# Reshaping a nanobody against a YwqH-like protein

The target, a YwqH-like family protein from Bacillaceae: MSYLNTLYARRNRVSNQLHQTRQQHATASDEVSRLSTAVSNLQSAVSDLRSSKSKIDKLTIQASSWKGEKESTFSNRYSSYQSAVNRYSNKADDAKECMEDDLRRAEERRQSLAANISNLQWSINSLDNQIRWERMSQQKG

The starting binder, a 114-residue nanobody: QVQLVESGGGLVQVGGSLRLSCVVSGSSFGFATMGWYRQAPGKRREMVADIDVLGDAAYAGSVKGRFTISRDNAKKTSYLQMNNVKPEDTGVYYCRLAAPPPYWGQGTQVTVSS

Backbone model:
């Protein structure tokens, strides 16, 4: 009777923990999904930026080659443009790397929570069998 | 299949301490309730302590306050810390994994001497 009460209390605790862990897993799964989408969108934006920069750089070099004499003013302004675009591109790469780290950590947490759910489910099944056996052992004909 | 490997048994002086360990291998049941039972010569095997996946422990009255059960879920290991041991603690100590049917270790001898 005392041990049976212990088993019921254990089952209740494990069941509550399982419910809580499932909620945490759902939240982690949503975070993984949102971060994955954000990383993909940032990658596309960075790729588009680099493609546009490359096209502009190619056209500017051709224009500079044809002008010759008055390129000093143009060259200074173009150098300022290149520096600004490079700084922005580097900041975008840094942001992408940080977001990829966040995604990795979120996926690790999601996987850990999934493993915990599996473990808690096994424990509930074991406790249910223990309760069944303890009830049978306390019943007399 | 499932193996339970006990260690840490031996000779200990009255009033002394001993720590038993049990590792579960080859099974997903390592998160079931783990327990320690003992059998003195001429007596039936009796529960000493058990502990569930969340660390909730239960003890036999004769060892409460002197023995402590714990578990490390990552290592699938349970521990029985035996403090202030008495001559009546002498016996073979068995690790148990609560499953249908339960799994038992081979046992480790604990002998308390004066």
């Amino acid at each position: 009777m005392s041990y049976l009460n212990t088993l019921y209390a254990r089952r209740n605790r494990v069941s509550n923990q399982l419910h809580q862990t499932r909620q945490q897993h759902a939240t982690a799964s949503d975070e993984v999904s949102r971060l994955s989408t954000a990383v993909s969108n940032l990658q596309s934006a960075v790729s588009d930026l680099r493609s546009s920069k490359s096209k502009i750089d190619k056209l500017t070099i051709q224009a500079s080659s044809w002008k010759g004499e008055k390129e000093s003013t143009f060259s200074n302004r173009y150098s300022s443009y290149q520096s600004a675009v490079n700084r922005y591109s580097n900041k975008a790469d840094d942001a992408k790397e940080c977001m990829e780290d966040d995604l990795r950590r979120a996926e690790e947490r999601r996987q850990s929570l999934a493993a915990n759910i599996s473990n808690l489910q096994w424990s509930i099944n074991s406790l249910d069998n223990q309760i069944r056996w303890e009830r049978m052992s306390q019943q007399k004909g | 299949q499932v193996q339970l490997v006990e260690s840490g048994g031996g000779l200990v002086q009255v009033g002394g301490s001993l720590r038993l360990s049990c590792v579960v291998s080859g099974s997903s049941f390592g998160f079931a309730t783990m327990g320690w039972y003992r059998q003195a010569p001429g007596k039936r095997r009796e529960m000493v302590a058990d502990i569930d996946v969340l660390g909730d422990a239960a003890y036999a009255g004769s060892v409460k306050g002197r023995f402590t059960i714990s578990r490390d879920n990552a290592k699938k290991t349970s521990y029985l810390q035996m403090n202030n041991v008495k001559p009546e603690d002498t016996g073979v100590y068995y690790c148990r994994l609560a499953a249908p049917p339960p799994y038992w270790g081979q046992g480790t001898q604990v002998t308390v001497s004066s």

The site lay on the target's helices, with Tyr3, Arg10, Arg13, Val14 and Gln17 on one side and a stretch from Asn119 to Trp133 on the other. The binder's CDR2 loop mainly faced the first group, while CDR1 and CDR3 faced the second. Numbering is sequential along each chain and follows no antibody scheme. All structures and binding outcomes here were computed, not measured.

We call the best design so far the working design, and each mutant was made from it and compared with it.

## 1. Phe31Val

In the model, Phe31Val behaved as a compromised binder. In CDR1, phenylalanine had rested against the target's Asn119, whereas valine only grazed Asn119, Trp122 and Ser123. It was probably too short to fill the space.

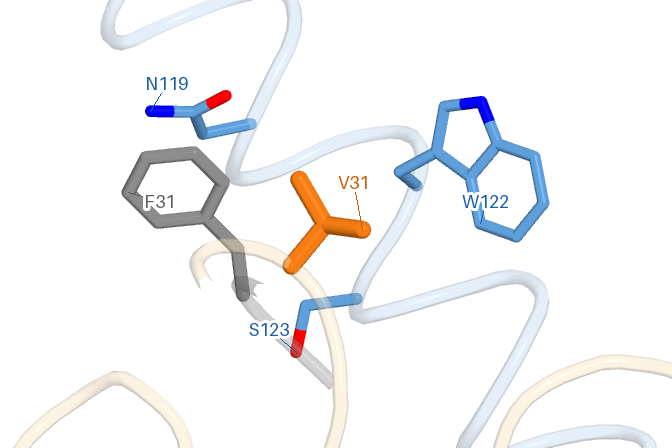
Phe31Val near the target's Asn119, Trp122 and Ser123, with the old side chain gray, the new one orange and target residues blue. Only one of the repeated predictions is pictured each time, with dashes for its possible hydrogen bonds; the description keeps to bonds found in a majority of the models.

## 2. Leu54Trp + Ala57Asp + Ala99Ile

Predicted binding after these changes was weaker. Trp54 kept leucine's packing on the target's Val14 and Gln17 but lost Arg13, and Asp57 hardly reached Arg10. In CDR3, Ile99 gained the target's Trp122 while the binder's Phe29 lost it, and packing on Asn129 and Gln130 disappeared. The losses apparently outweighed the gains.

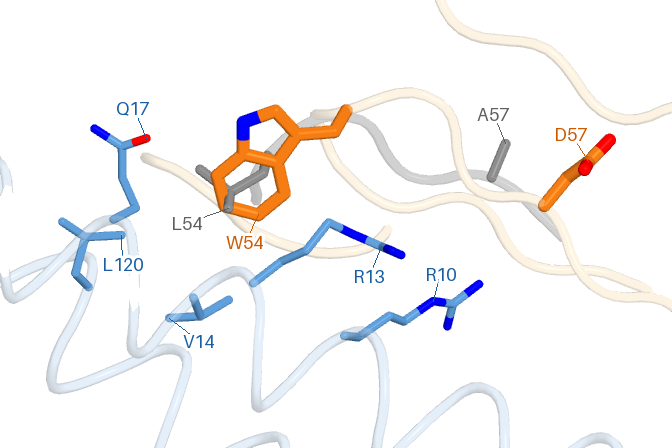
Leu54Trp and Ala57Asp with the target's Arg10, Arg13, Val14 and Gln17.

## 3. Phe31Ser + Ile51Asp + Pro101Trp

Expected affinity fell sharply, and the model could not place this mutant reliably. Serine removed the ring that had met the target's Asn119. The other positions had scarcely met the target, though a charge replacing Ile51, usually an inward-facing residue, may have disturbed the fold.

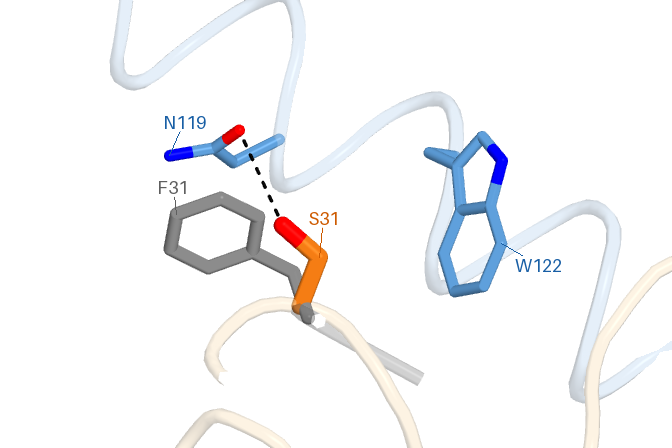
Phe31Ser with the target's Asn119 and Trp122.

## 4. Val53Ile

For predicted binding, Val53Ile was beneficial, and it entered the working design. Valine had packed only against the target's Ser123. Isoleucine, one carbon larger, also reached Asn119 and Leu120, suggesting that it filled spare room beside a hydrophobic neighbor. The binder's Asp50 also gained a backbone hydrogen bond with the target's Arg10.

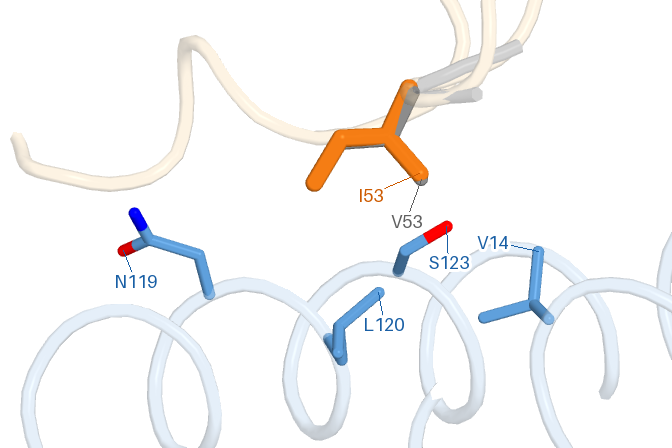
Val53Ile among the target's Val14, Asn119, Leu120 and Ser123.

## 5. Leu54Asp + Asp56Glu + Arg96Leu

This mutant was modelled as a severely compromised binder, with no dependable pose. Leu54 had covered the target's Arg13 and Val14, and Asp56 had formed salt bridges with Arg10 and Arg13, while Arg96 was peripheral. A charge beside Val14 or a longer acid at 56 could each have been costly.

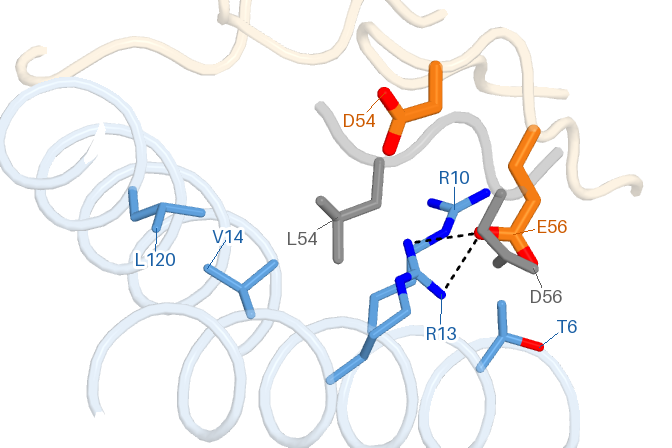
Asp56Glu and Leu54Asp with the target's Arg10, Arg13 and Val14.

## 6. Ala32Asn + Arg96Lys

Computed binding after this pair was weaker. Asn32, like alanine, merely brushed the target's Ser126, and Lys96 lost arginine's faint contact with Gln130 and Trp133. Elsewhere, the binder's Thr33 lost its hydrogen bond to Gln130, and Ile53 and Asp56 lost packing, so the interface seemed to loosen.

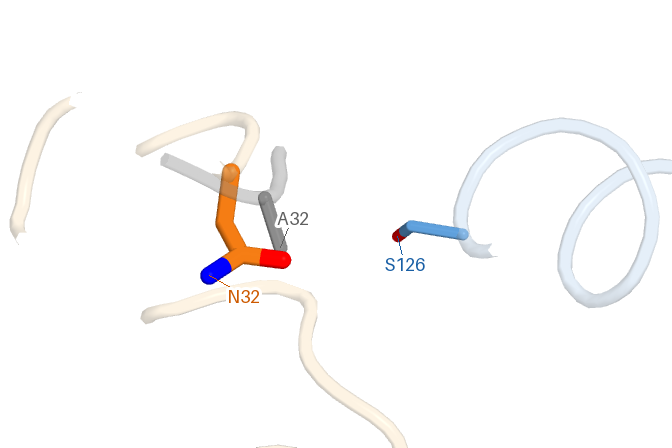
Ala32Asn beside the target's Ser126.

## 7. Ile51Val + Ile53Leu

Predicted affinity was reduced. Position 51 remained at the fringe of the target's Arg10, but Leu53 kept only Ser123, giving up Asn119 and Leu120. Leucine and isoleucine are the same size, so the position of the branch probably mattered, although Val51 may have contributed.

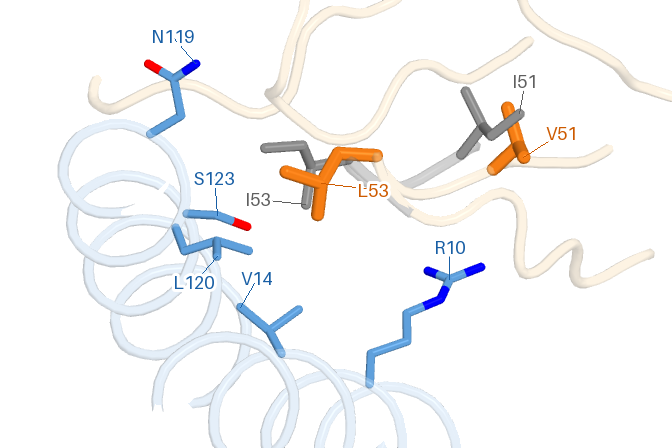
Ile53Leu and Ile51Val with the target's Arg10, Asn119, Leu120 and Ser123.

## 8. Asp56Gln + Ala58Gln + Ala98Gln

These changes were very harmful to modelled binding, and no trustworthy pose emerged. Gln56 removed the charge that had paired with the target's Arg10 and Arg13. The other glutamines may have crowded places where alanine had fitted, 58 near the target's Thr6 and 98 against Ser126 and Gln130.

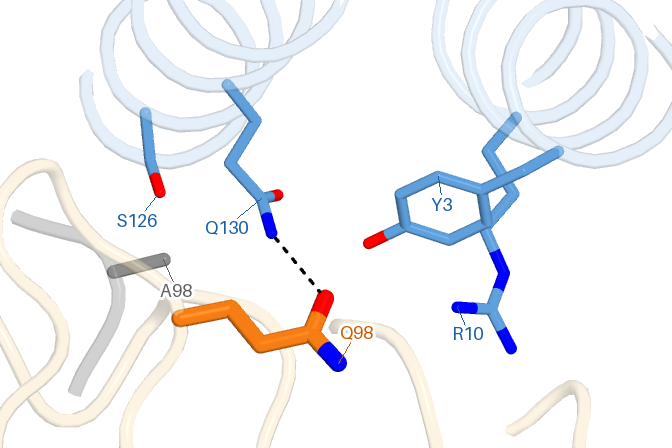
Ala98Gln with the target's Ser126 and Gln130.

## 9. Asp50Asn

Asp50Asn was predicted to be a much poorer binder and could not be positioned with confidence. Aspartate had hydrogen-bonded to the target's Tyr3 and formed a salt bridge with Arg10. Asparagine has nearly the same shape but is neutral, so this lone change pointed to the charge as important for this pose.

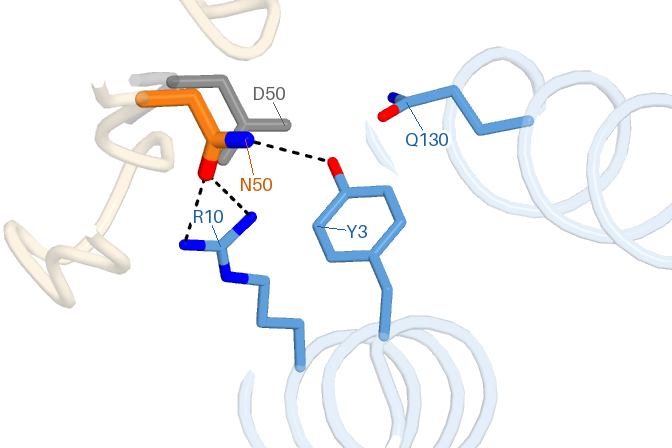
Asp50Asn with the target's Tyr3 and Arg10.

## 10. Phe31Leu + Ala32Asn + Ala57Pro

Predicted binding was stronger, and all three changes joined the working design. Leu31 kept the packing on the target's Asn119 and added a backbone hydrogen bond. Asn32 now lay against Trp122 and Ser123, hydrogen-bonding to Ser123 and Ser126, as suits an amide among hydroxyls. Pro57 stayed marginal, and the binder's Thr33 and Ala98 lost their hold on Gln130, Ala98 also on Ser126.

Asn32 had formed neither hydrogen bond in mutant 6, so its value apparently depended on the accompanying changes.

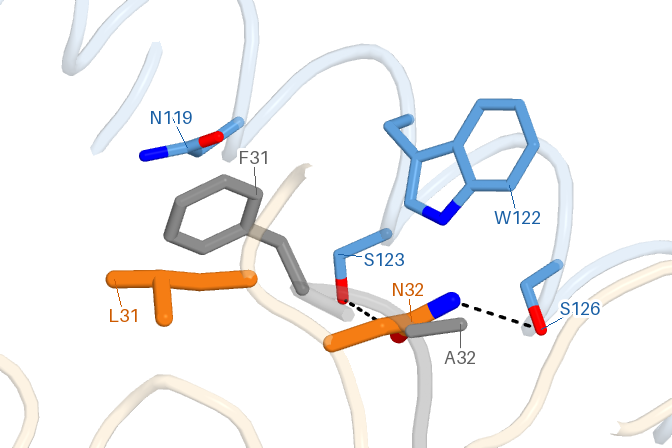
Ala32Asn and Phe31Leu with the target's Asn119, Trp122, Ser123 and Ser126.

## 11. Leu31Phe + Asp56Leu + Ala58Leu

Computed affinity dropped steeply, leaving no credible pose. Phenylalanine had been tolerated at 31 before, which put more suspicion on the leucines. Leu56 could not form salt bridges with the target's Arg10 and Arg13, and Leu58 added bulk near Tyr3 and Thr6.

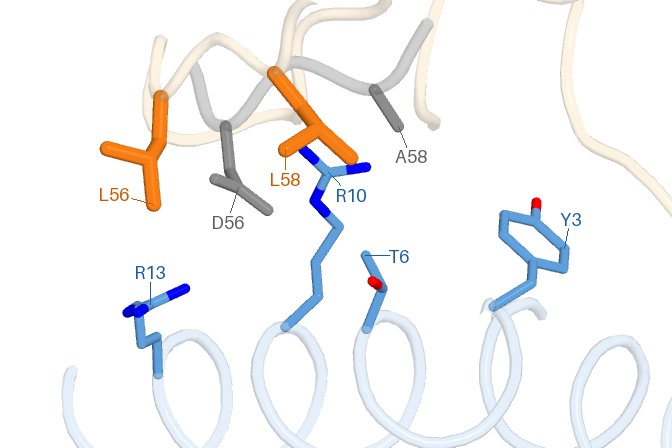
Asp56Leu and Ala58Leu with the target's Tyr3, Thr6, Arg10 and Arg13.

## 12. Gly30Val + Ile53Leu + Leu54Tyr

For expected binding, this combination was very harmful. Val30 gained packing on the target's Asn119 and Trp122, but Leu53 lost steady contact, and Tyr54 kept Arg13 without Val14 or Gln17. The binder's Leu31 and Asn32 lost hydrogen bonds to Asn119 and Ser126, and new bonds from its Tyr37 and Ala99 evidently did not compensate.

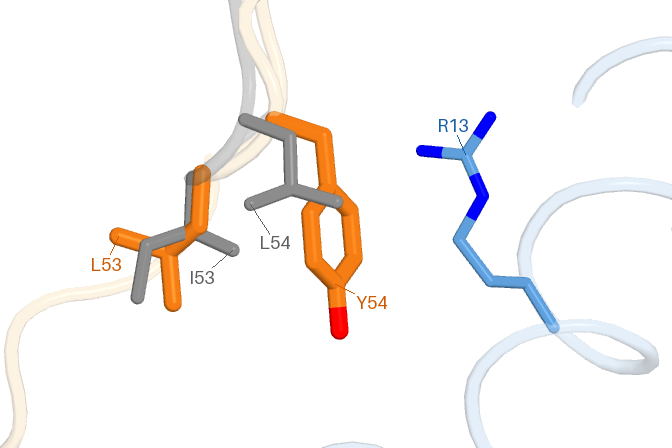
Leu54Tyr and Ile53Leu with the target's Arg13, the old binder laid onto the new pose.

## 13. Asn32Leu + Asp50Trp + Ala98His

The model made this mutant a compromised binder, in a different pose. Leu32 traded hydrogen bonds with the target's serines for packing on Ala115 and Asn119. Trp50 lay on Trp122 and Ser126, having left Tyr3 and Arg10, and His98 engaged Asn119 and Trp122. Removing polar anchors on both sides plausibly let the nanobody shift.

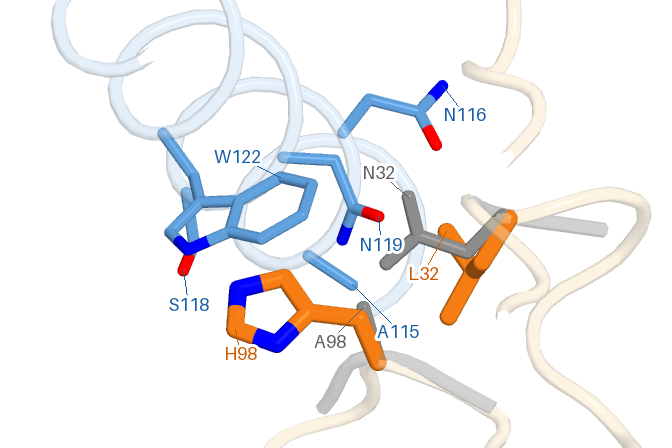
Asn32Leu and Ala98His with the target's Ala115, Asn119 and Trp122, the old binder laid onto the new pose.

## 14. Pro57Val

Modelled binding after Pro57Val was weaker. Both residues only skimmed the target's Arg10, so local contacts did not explain the result. The binder's Leu31 lost its backbone hydrogen bond to Asn119, hinting that proline's rigidity helped seat the nanobody.

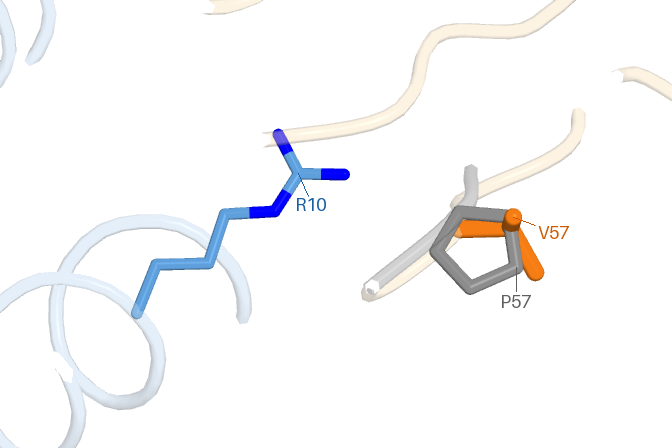
Pro57Val near the target's Arg10.

## 15. Leu31Pro + Ile53Phe

Expected affinity was greatly reduced. Phe53 still packed on the target's Asn119 and Leu120, but Pro31 left Asn119 for Trp122, losing the backbone hydrogen bond. The neighboring Asn32 lost its grip on Ser123. Proline may have distorted CDR1, though the larger ring at 53 could also have pushed it away.

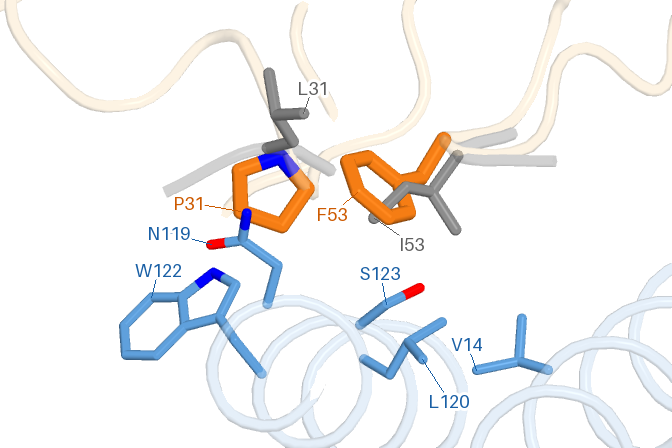
Ile53Phe and Leu31Pro with the target's Asn119, Leu120, Trp122 and Ser123.

## 16. Ile53Gln + Asp56Tyr + Ala98Val

These changes were highly damaging to predicted binding, and the pose became uncertain. Gln53 put a polar group where isoleucine had met the target's Leu120, and Tyr56 removed the charge facing Arg10 and Arg13. Ala98 had by then made only glancing contact.

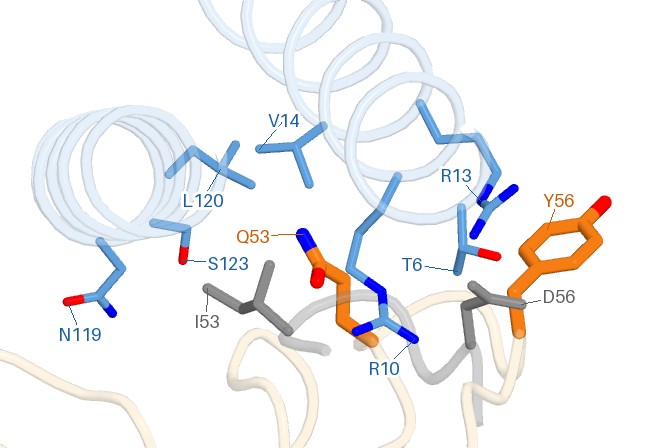
Asp56Tyr and Ile53Gln with the target's Arg10, Arg13, Asn119 and Leu120.

## 17. Gly30Asn + Asn32Tyr + Ile53Leu

This mutant was computed to be a far weaker binder, without a reliable pose. Tyrosine was probably too large to reproduce Asn32's bonds to the target's Ser123 and Ser126. Leu53 had fitted poorly before, and replacing Gly30, near the target's Asn119, may have restricted the loop.

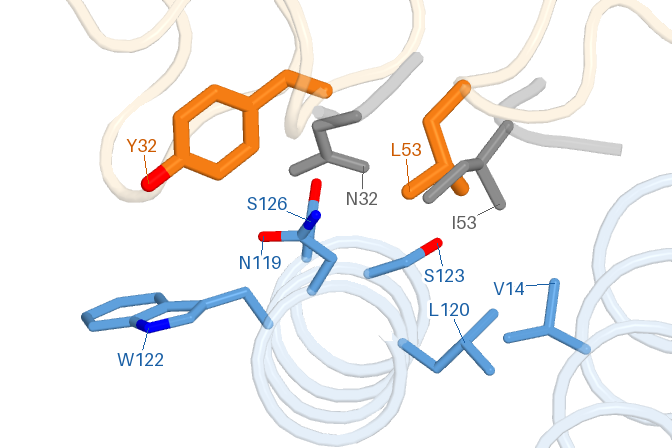
Ile53Leu and Asn32Tyr with the target's Asn119, Leu120, Ser123 and Ser126.

## 18. Ser28Asn + Phe29Val

Predicted binding was stronger, and both changes were kept. Neither old CDR1 residue had steady contact with the target at this stage. Asn28 had none either, and Val29 just grazed Trp122, so the contacts did not account for the gain.

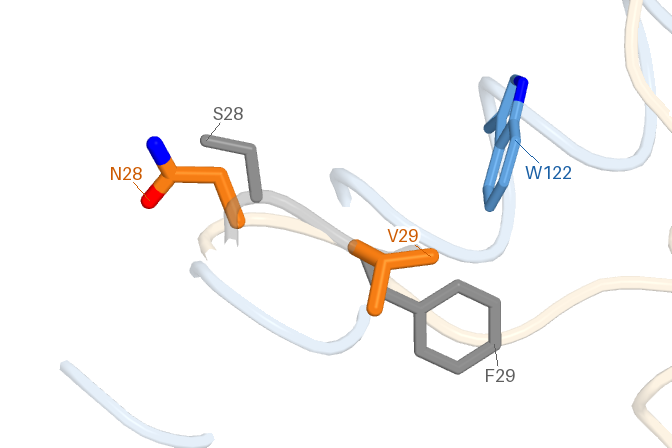
Phe29Val and Ser28Asn near the target's Trp122.

## What this target wants

The best design was mutant 18, carrying Ser28Asn + Phe29Val + Phe31Leu + Ala32Asn + Val53Ile + Ala57Pro. It was predicted to bind far better than the start, with a confidently modelled interface.

Its sequence: QVQLVESGGGLVQVGGSLRLSCVVSGSNVGLNTMGWYRQAPGKRREMVADIDILGDPAYAGSVKGRFTISRDNAKKTSYLQMNNVKPEDTGVYYCRLAAPPPYWGQGTQVTVSS

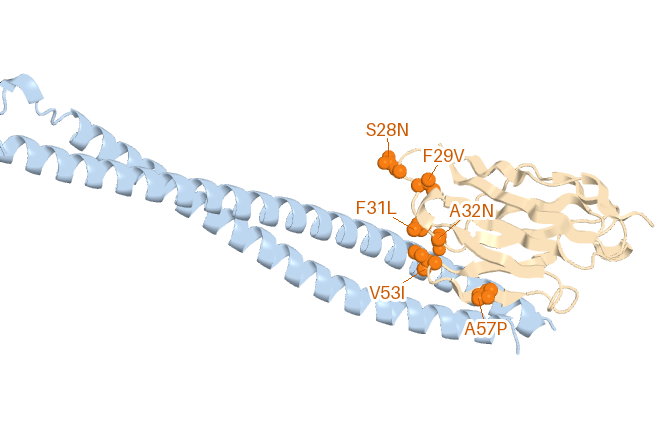
The final complex, with the target pale blue, the binder pale orange and side chains that differ from the start as orange spheres.

The predictions favored aspartates at binder positions 50, 52 and 56, facing the target's Arg10, with Asp56 also reaching Arg13. The evidence was clearest for Asp50. Asp56 was replaced only alongside other changes, always with a large loss, and Asp52 was never varied.

Around these charges, the predictions favored medium-sized hydrophobic side chains: Ile53 on the target's Asn119 and Leu120, Leu54 on Arg13, Val14 and Gln17, and Leu31 on Asn119. In the right context, Asn32 supplied a compact amide for Ser123 and Ser126, and proline was preferred to valine at 57. The binder's Met47 on the target's Tyr3, and its Leu97 and Ala99 on Trp122, completed the interface.

The predictions argued against neutralizing the acids or shrinking residue 31. Mutants with leucine at 53, or aromatic rings at 32, 53 or 54, also fared worse, though always in combination with other changes.